# Nanobody edits against a GH18 domain-containing protein

Target, a GH18 domain-containing protein from Pentapetalae: MAYDFNSPGRSTVTGPPAALYNPGTQLSGDYGIRSWTQSGSGIPSNKLVLGLPFYGYAWRLVAANNHGFSAPASGPAVSPKGELGYGQIKNFISANRATKVYDAAVGSNYCYAGTTWIGYDDTESIRAKVSYVKQNGLLGYFAWHVGADDDGRTLSRAAASEF

Starting nanobody: EVQLVESGGGLVQAGGSLRLFCAASGFIFGNAQAAWLRQAPGKRREWVALIESGGTLNYADSVKDRFTISRDNAKNTVSLQMNSLKPEDTAIYFCARELPPFLFLWGQGTQVTVSS

Modelled complex:
Amino acid sequence: MAYDFNSPGRSTVTGPPAALYNPGTQLSGDYGIRSWTQSGSGIPSNKLVLGLPFYGYAWRLVAANNHGFSAPASGPAVSPKGELGYGQIKNFISANRATKVYDAAVGSNYCYAGTTWIGYDDTESIRAKVSYVKQNGLLGYFAWHVGADDDGRTLSRAAASEF
Amino acid sequence: EVQLVESGGGLVQAGGSLRLFCAASGFIFGNAQAAWLRQAPGKRREWVALIESGGTLNYADSVKDRFTISRDNAKNTVSLQMNSLKPEDTAIYFCARELPPFLFLWGQGTQVTVSS
């Protein structure tokens, strides 16, 4: 995926796959919008659509008690490359009573149980990204892809209600 | 001006075919991820077809085996061949080109109307 900043195949530490903000790095949606609108290209913001990833990545933590961003990991968890749709992630959270965390400074969610850590988007980060769309005059948003949502269409509904 | 311009839409009878074109102006499509999306009256936008940077093709279940996305870098275009059209395919169709990270440049759309 072209906008997967962090995945188990790219990093030996946990990280947000789709951070909205990541000051001091080029690995965020906000950095990308500034790059395409303000320098070189000059693309008007109202021609841009923000992609909303309805999937995430699972890492196998080295130590269960170290479960934040940048935590050491030994590789992918849950699936061969660690990729999971939102519906699958919700099932993991329910089945394992996983702890859910939203980091508002980054605009990203993660969850963990035991040595499994999953970076993903949930209703909090989706709402933050859609609010960003409105505040920055973007054309809109687009879910990538809606088939990865849960049966109740939780992320799709959160995006629509915030828009 | 940097933009995507869709063309090829129109009125067609059910069972017919149309080919949509998306032309990039002011930049090169290259191997960037590109997609076709659509929005029917009173409904949300939905993705239809996707071509990844590595050439992998993905389709929504509702159009699988009927629609084909393709890229022509020599003409700086992406196209959508739509066969066996149904009235429920009636929508405004949009072309999008990925601008990493997380962004898509989006065209203005072309209307496709499928009559019974």

The binder's CDR3 lies along a target strand, with backbone hydrogen bonds from F102, F104 and the adjoining framework residue W106 to target G51, V49 and K47, respectively. Its side chains reach a helix carrying I33 and W36 and loops around F5 and A18. Other binder residues cover target F142 and W144.

Numbering is sequential along each chain, not by an antibody scheme. All structures and binding effects are computed rather than measured, and could be mistaken.

## CDR3 along the target strand

Design 1, the Q33→N, L99→F and F104→L variant, is predicted to bind about as well as the start, which remains the running best. In CDR1, N33 loses target W144. F99 adds target I43 to its W36 contact, while L104 keeps the V49 backbone bond and exchanges G51 for F142. These shifts may offset one another.

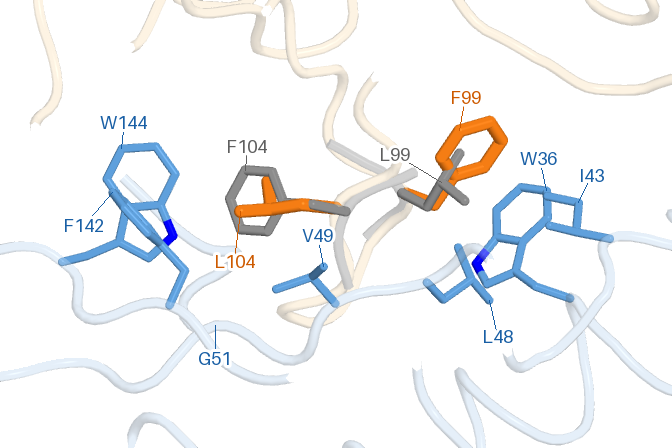
F104→L and L99→F near target W36, I43 and W144, with old side chains gray, new ones orange and target residues blue. Each close-up shows one of several predicted models, with close polar atoms joined by dashes; the text counts only contacts that most of the models share.

Design 2, with E98→F, P101→L and L103→H, is predicted to lower affinity and yields no reliable pose. L103 ordinarily sits among target I33, W36, L48 and L50, a nonpolar setting that probably suits histidine poorly, although the other edits may contribute.

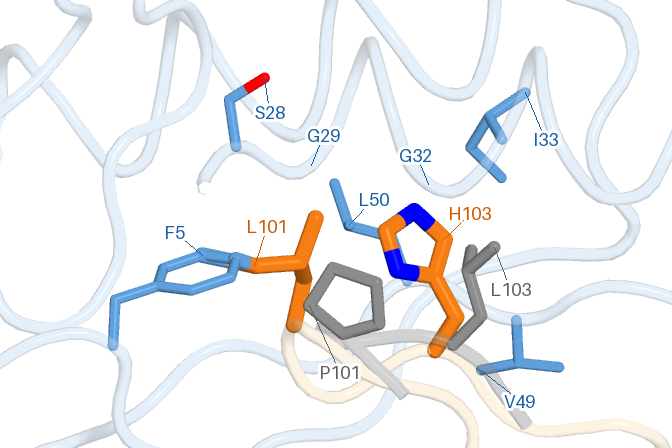
L103→H and P101→L near target F5, I33 and L50.

After L99→G and L105→N in design 3, the modelled binder holds on more loosely than the running best and cannot be placed confidently. Both edits remove leucines, which previously rest against target W36 and K47, so lost nonpolar packing is a plausible cause.

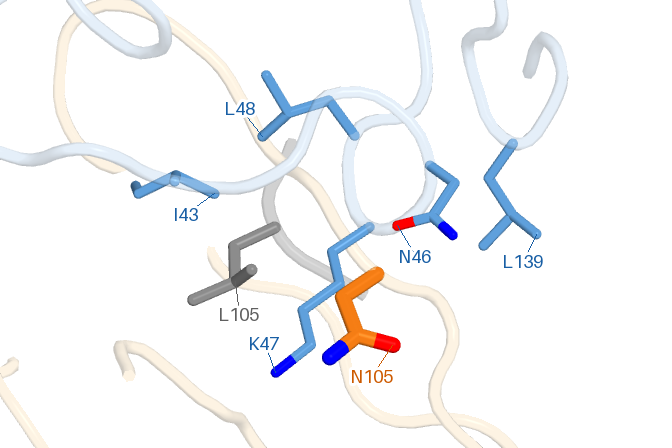
L105→N, laid onto the earlier design's pose, near target I43 and K47.

Design 4, the L99→S and F102→I variant, is expected to bind worse, again with uncertain placement. Serine offers target W36 less surface, and isoleucine may fit poorly where the F102 ring meets Y3, F5 and A18.

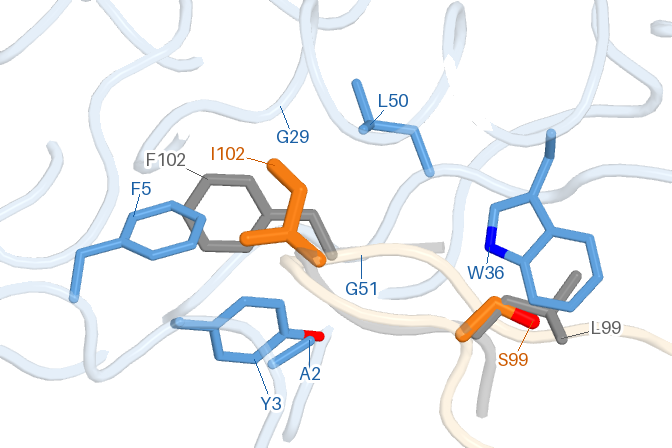
F102→I and L99→S near target Y3, F5 and W36.

Design 5, with P101→Y, F102→L and F104→Y, is predicted to preserve affinity and is not carried forward. Y101 adds target Y31, L102 retains the phenylalanine's partners, and Y104 exchanges W144 for Y3 and F142. Positions 102 and 104 keep their backbone bonds, so neither appears to require phenylalanine specifically.

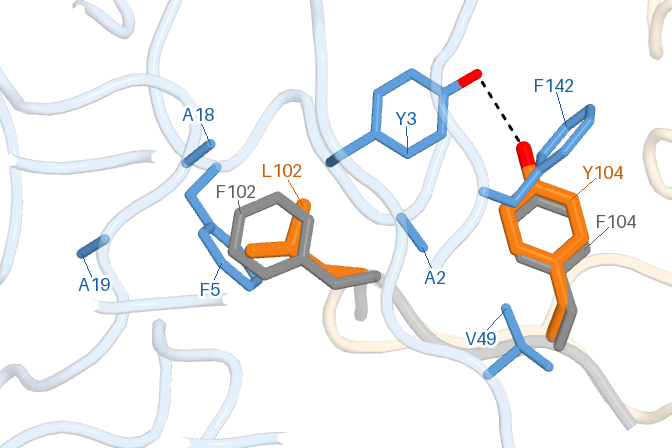
F102→L and F104→Y near target Y3, F5 and F142.

## The W36 helix and the flanks of CDR3

After A32→S, P100→S and L103→I in design 6, the binder is predicted to hold on far more tightly, making this the running best. S32 in CDR1 makes no lasting contact. Where P100 offers target W36 a backbone hydrogen bond, S100 both hydrogen-bonds and packs against it, and binder F27 joins in. I103 exchanges target L50 for G32. Fuller coverage of W36 may explain the gain, but no edit is isolated.

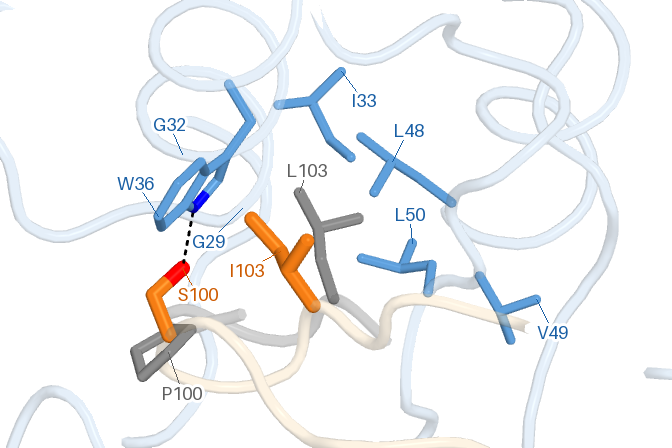
L103→I and P100→S near target G32, I33 and W36.

Design 7, the L99→F, P101→N and L105→Q variant, is expected to bind far worse and has no dependable pose. F99 is tolerated in design 1, so suspicion falls on the polar amides replacing side chains that lie against target Y3, F5 and K47.

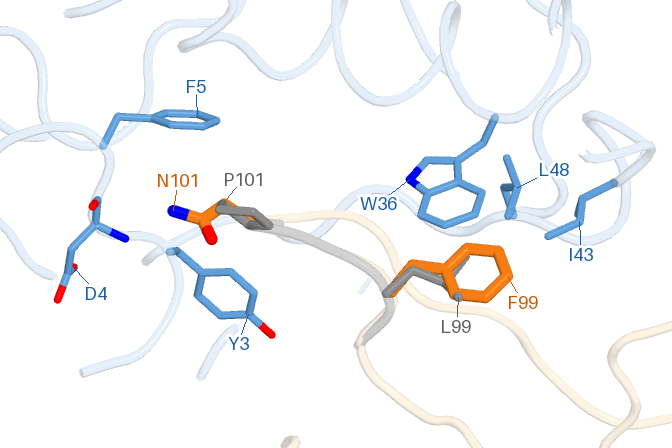
P101→N and L99→F near target Y3, F5 and W36.

Design 8, with E98→D, I103→T and L105→V, is predicted to lower affinity sharply. Position 98 stays peripheral and V105 still meets target K47, but binder W106 loses its backbone bond there. T103 retains only target I33, giving up G32, W36 and L48. A small polar side chain probably underfills this hydrophobic site.

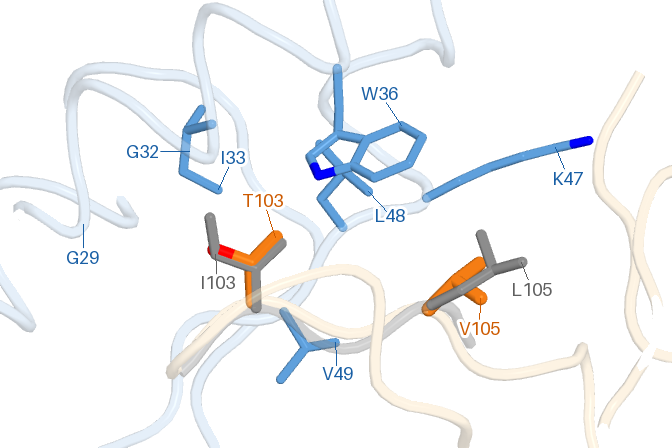
I103→T and L105→V near target I33, W36 and K47.

## The W144–H145 surface and the CDR3 core

After Q33→N and N58→H in design 9, the modelled binder holds on more tightly and becomes the running best. Q33 only grazes the target's N-terminus in design 6, whereas N33 packs against M1 and W144. In CDR2, position 58 moves from target W144 to H145, which binder L50 also reaches. The wider footprint may help, though N33's different contacts in design 1 suggest that context matters.

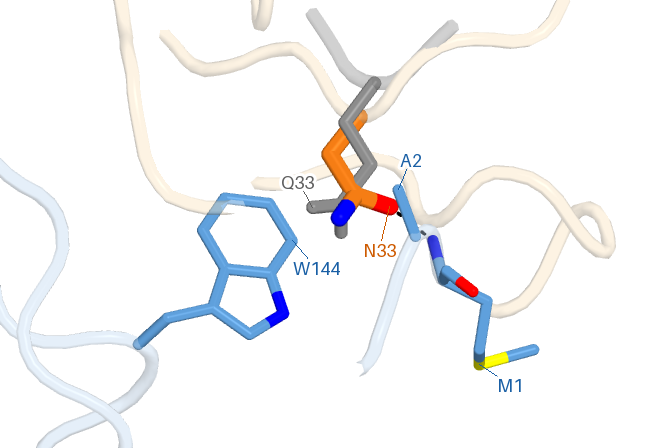
Q33→N near target M1, A2 and W144.

Design 10, the S53→G and F102→G variant, is predicted to bind worse. S53 in CDR2 has little contact to lose. G102 keeps the backbone bond to target G51 but abandons D4, F5, P17, A18 and P53, suggesting that strand pairing needs support from a side chain here.

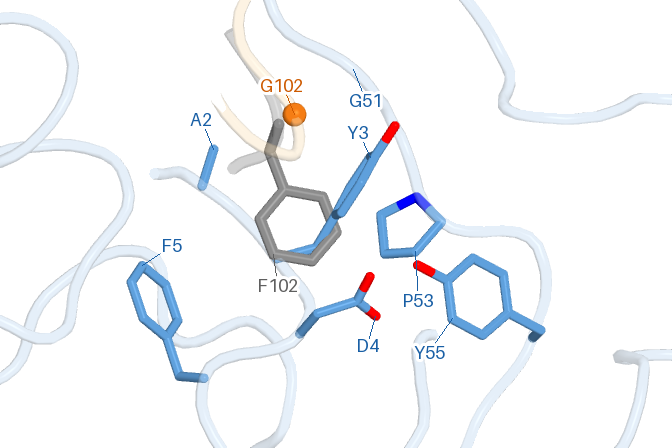
F102→G near target F5, G51 and P53.

Design 11, with A96→M and I103→L, is predicted to enhance affinity and becomes the running best. At the base of CDR3, A96 scarcely reaches target F142, whereas the longer, flexible methionine packs against both V49 and F142. L103 restores the starting residue and keeps target I33, W36 and L48, losing G32. Added hydrophobic packing at 96 is a likely, unproven explanation.

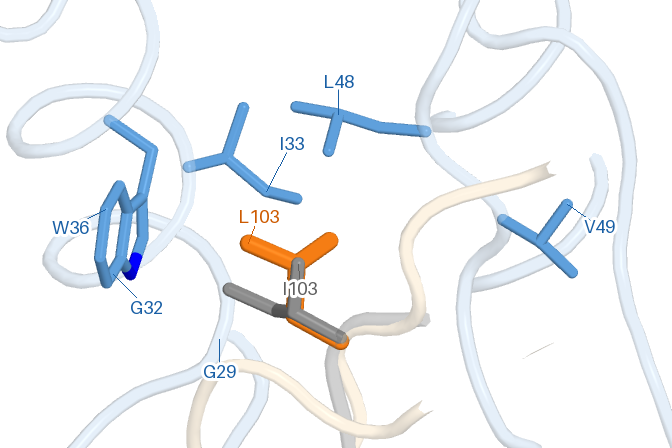
I103→L near target I33, W36 and L48.

After E52→K and H58→A in design 12, the binder is expected to hold on far more loosely. The charge reversal moves CDR2 position 52 from target W144 to M1. Alanine loses the hydrogen bond and nearly all the packing that H58 makes with target H145. Either loss could matter.

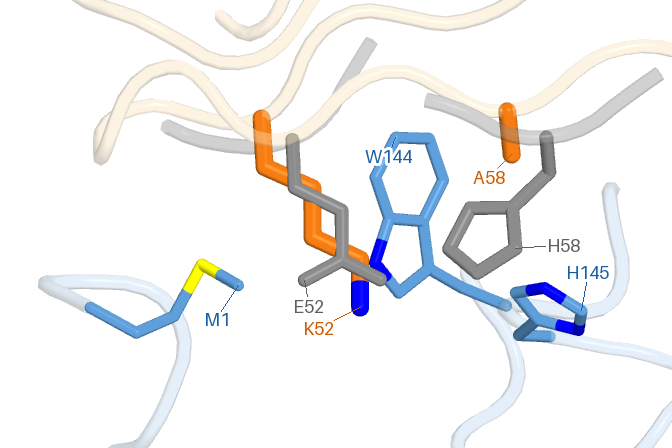
E52→K and H58→A near target M1, W144 and H145.

## The F102 site and the strand's neighbours

Design 13, the N33→Y, L99→F and F102→N variant, is predicted to bind far worse. Y33 leaves target W144 for M1, while F99 adds I43 and L48. N102 adds a hydrogen bond to the target G51 backbone but loses F5, P17, A18 and P53, among others. The bond apparently cannot make up for the design's lost packing.

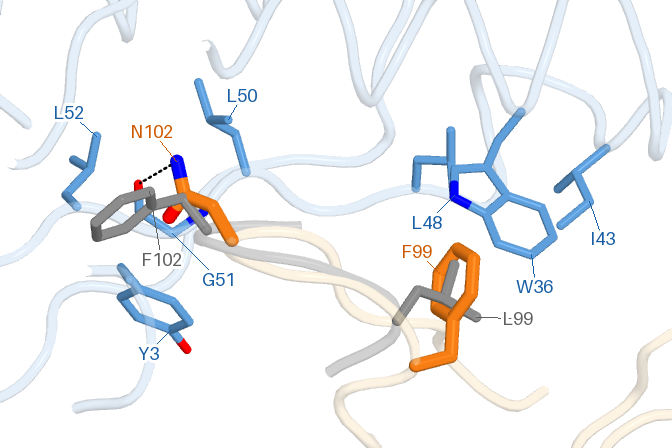
F102→N and L99→F near target Y3, W36 and G51.

Design 14, with L99→F, F102→R and F104→E, is predicted to lower affinity greatly, and the pose shifts. F99 again reaches target I43. R102 forms a salt bridge with D4 and hydrogen bonds to Y3 and Y55 but loses F5 and P17. E104 leaves G51 and hydrogen-bonds to W144. Stripping water from two charged groups may cost more than these bonds return.

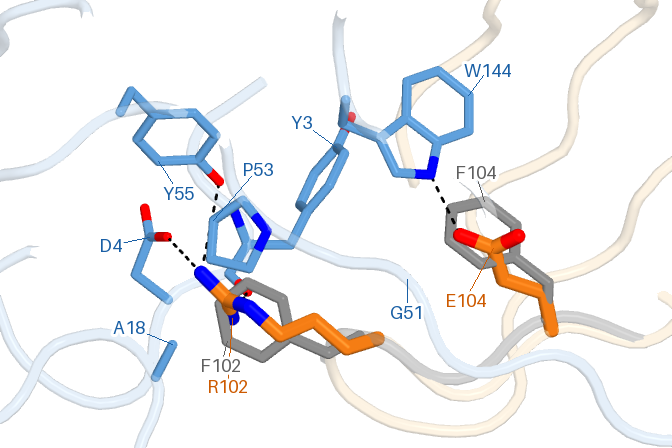
F102→R and F104→E near target D4, Y55 and W144.

After P101→I, F104→Y and L105→W in design 15, the modelled binder holds on far more loosely. I101 adds target D4, Y104 and W105 keep their predecessors' partners, and binder F102 loses P17. These small changes do not explain so large a drop.

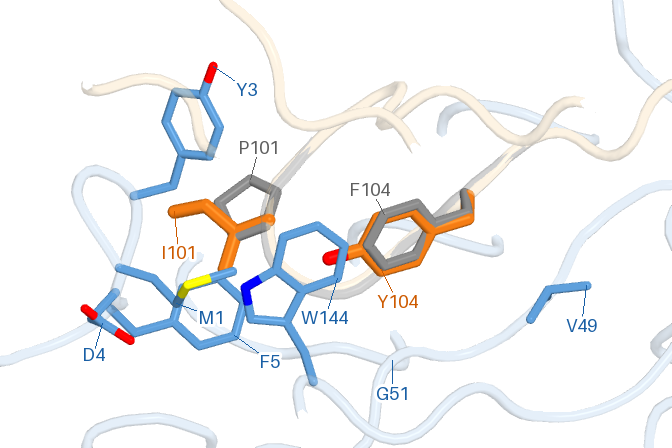
F104→Y and P101→I near target Y3, F5 and W144.

Design 16, the A35→I and M96→Y variant, is expected to bind far worse. In CDR1, I35 gains packing on target F142 and W144, but Y96 keeps only V49. Binder L50 also loses F142, and E52 loses W144. The two bulkier side chains may crowd this surface.

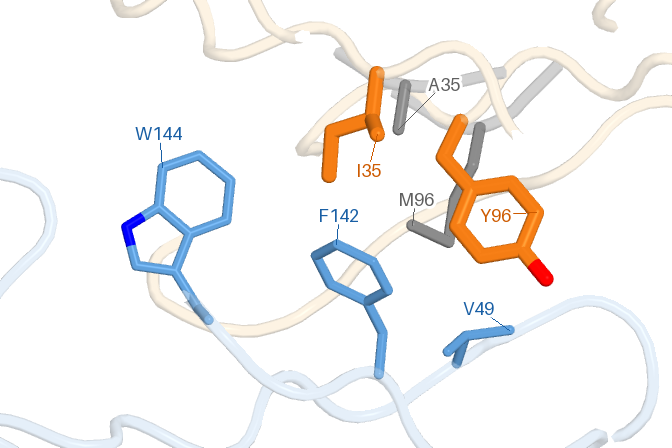
M96→Y and A35→I near target V49, F142 and W144.

## The whole interface

Design 11 is the best overall, with a confidently modelled interface and far better predicted binding than the start. It carries A32→S, Q33→N, N58→H, A96→M and P100→S.

Final sequence: EVQLVESGGGLVQAGGSLRLFCAASGFIFGNSNAAWLRQAPGKRREWVALIESGGTLHYADSVKDRFTISRDNAKNTVSLQMNSLKPEDTAIYFCMRELSPFLFLWGQGTQVTVSS

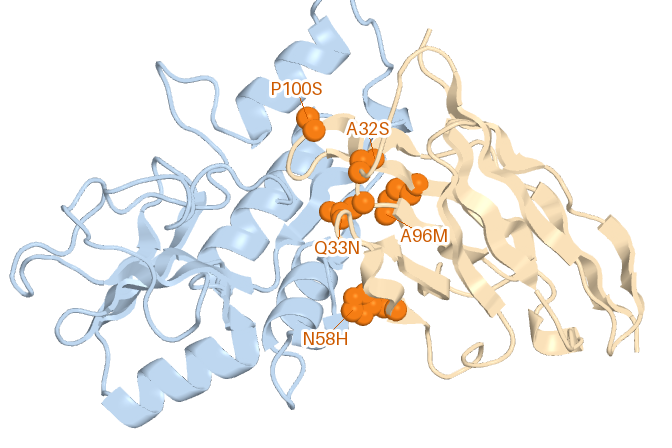
The final complex, with the target pale blue, the binder pale orange and side chains that differ from the start as orange spheres.

The predictions favor a binder that pairs its backbone with the target strand through positions 102, 104 and 106 and surrounds that pairing with hydrophobic packing. Position 102 suits phenylalanine, with leucine tolerated, and 104 suits a large, uncharged side chain. Position 103 suits leucine or isoleucine against target I33, W36 and L48. The leading designs keep L99, P101 and L105, with serine at 100 bonding to target W36. Methionine at 96 covers target V49 and F142, while binder N33, E52 and H58 engage W144 and H145.

Because the edits come in groups, these preferences remain inferences. The predictions argue against small or polar replacements at 99, 102, 103 and 105, charges at 102 and 104, combining K52 with A58, and enlarging 35 and 96 together.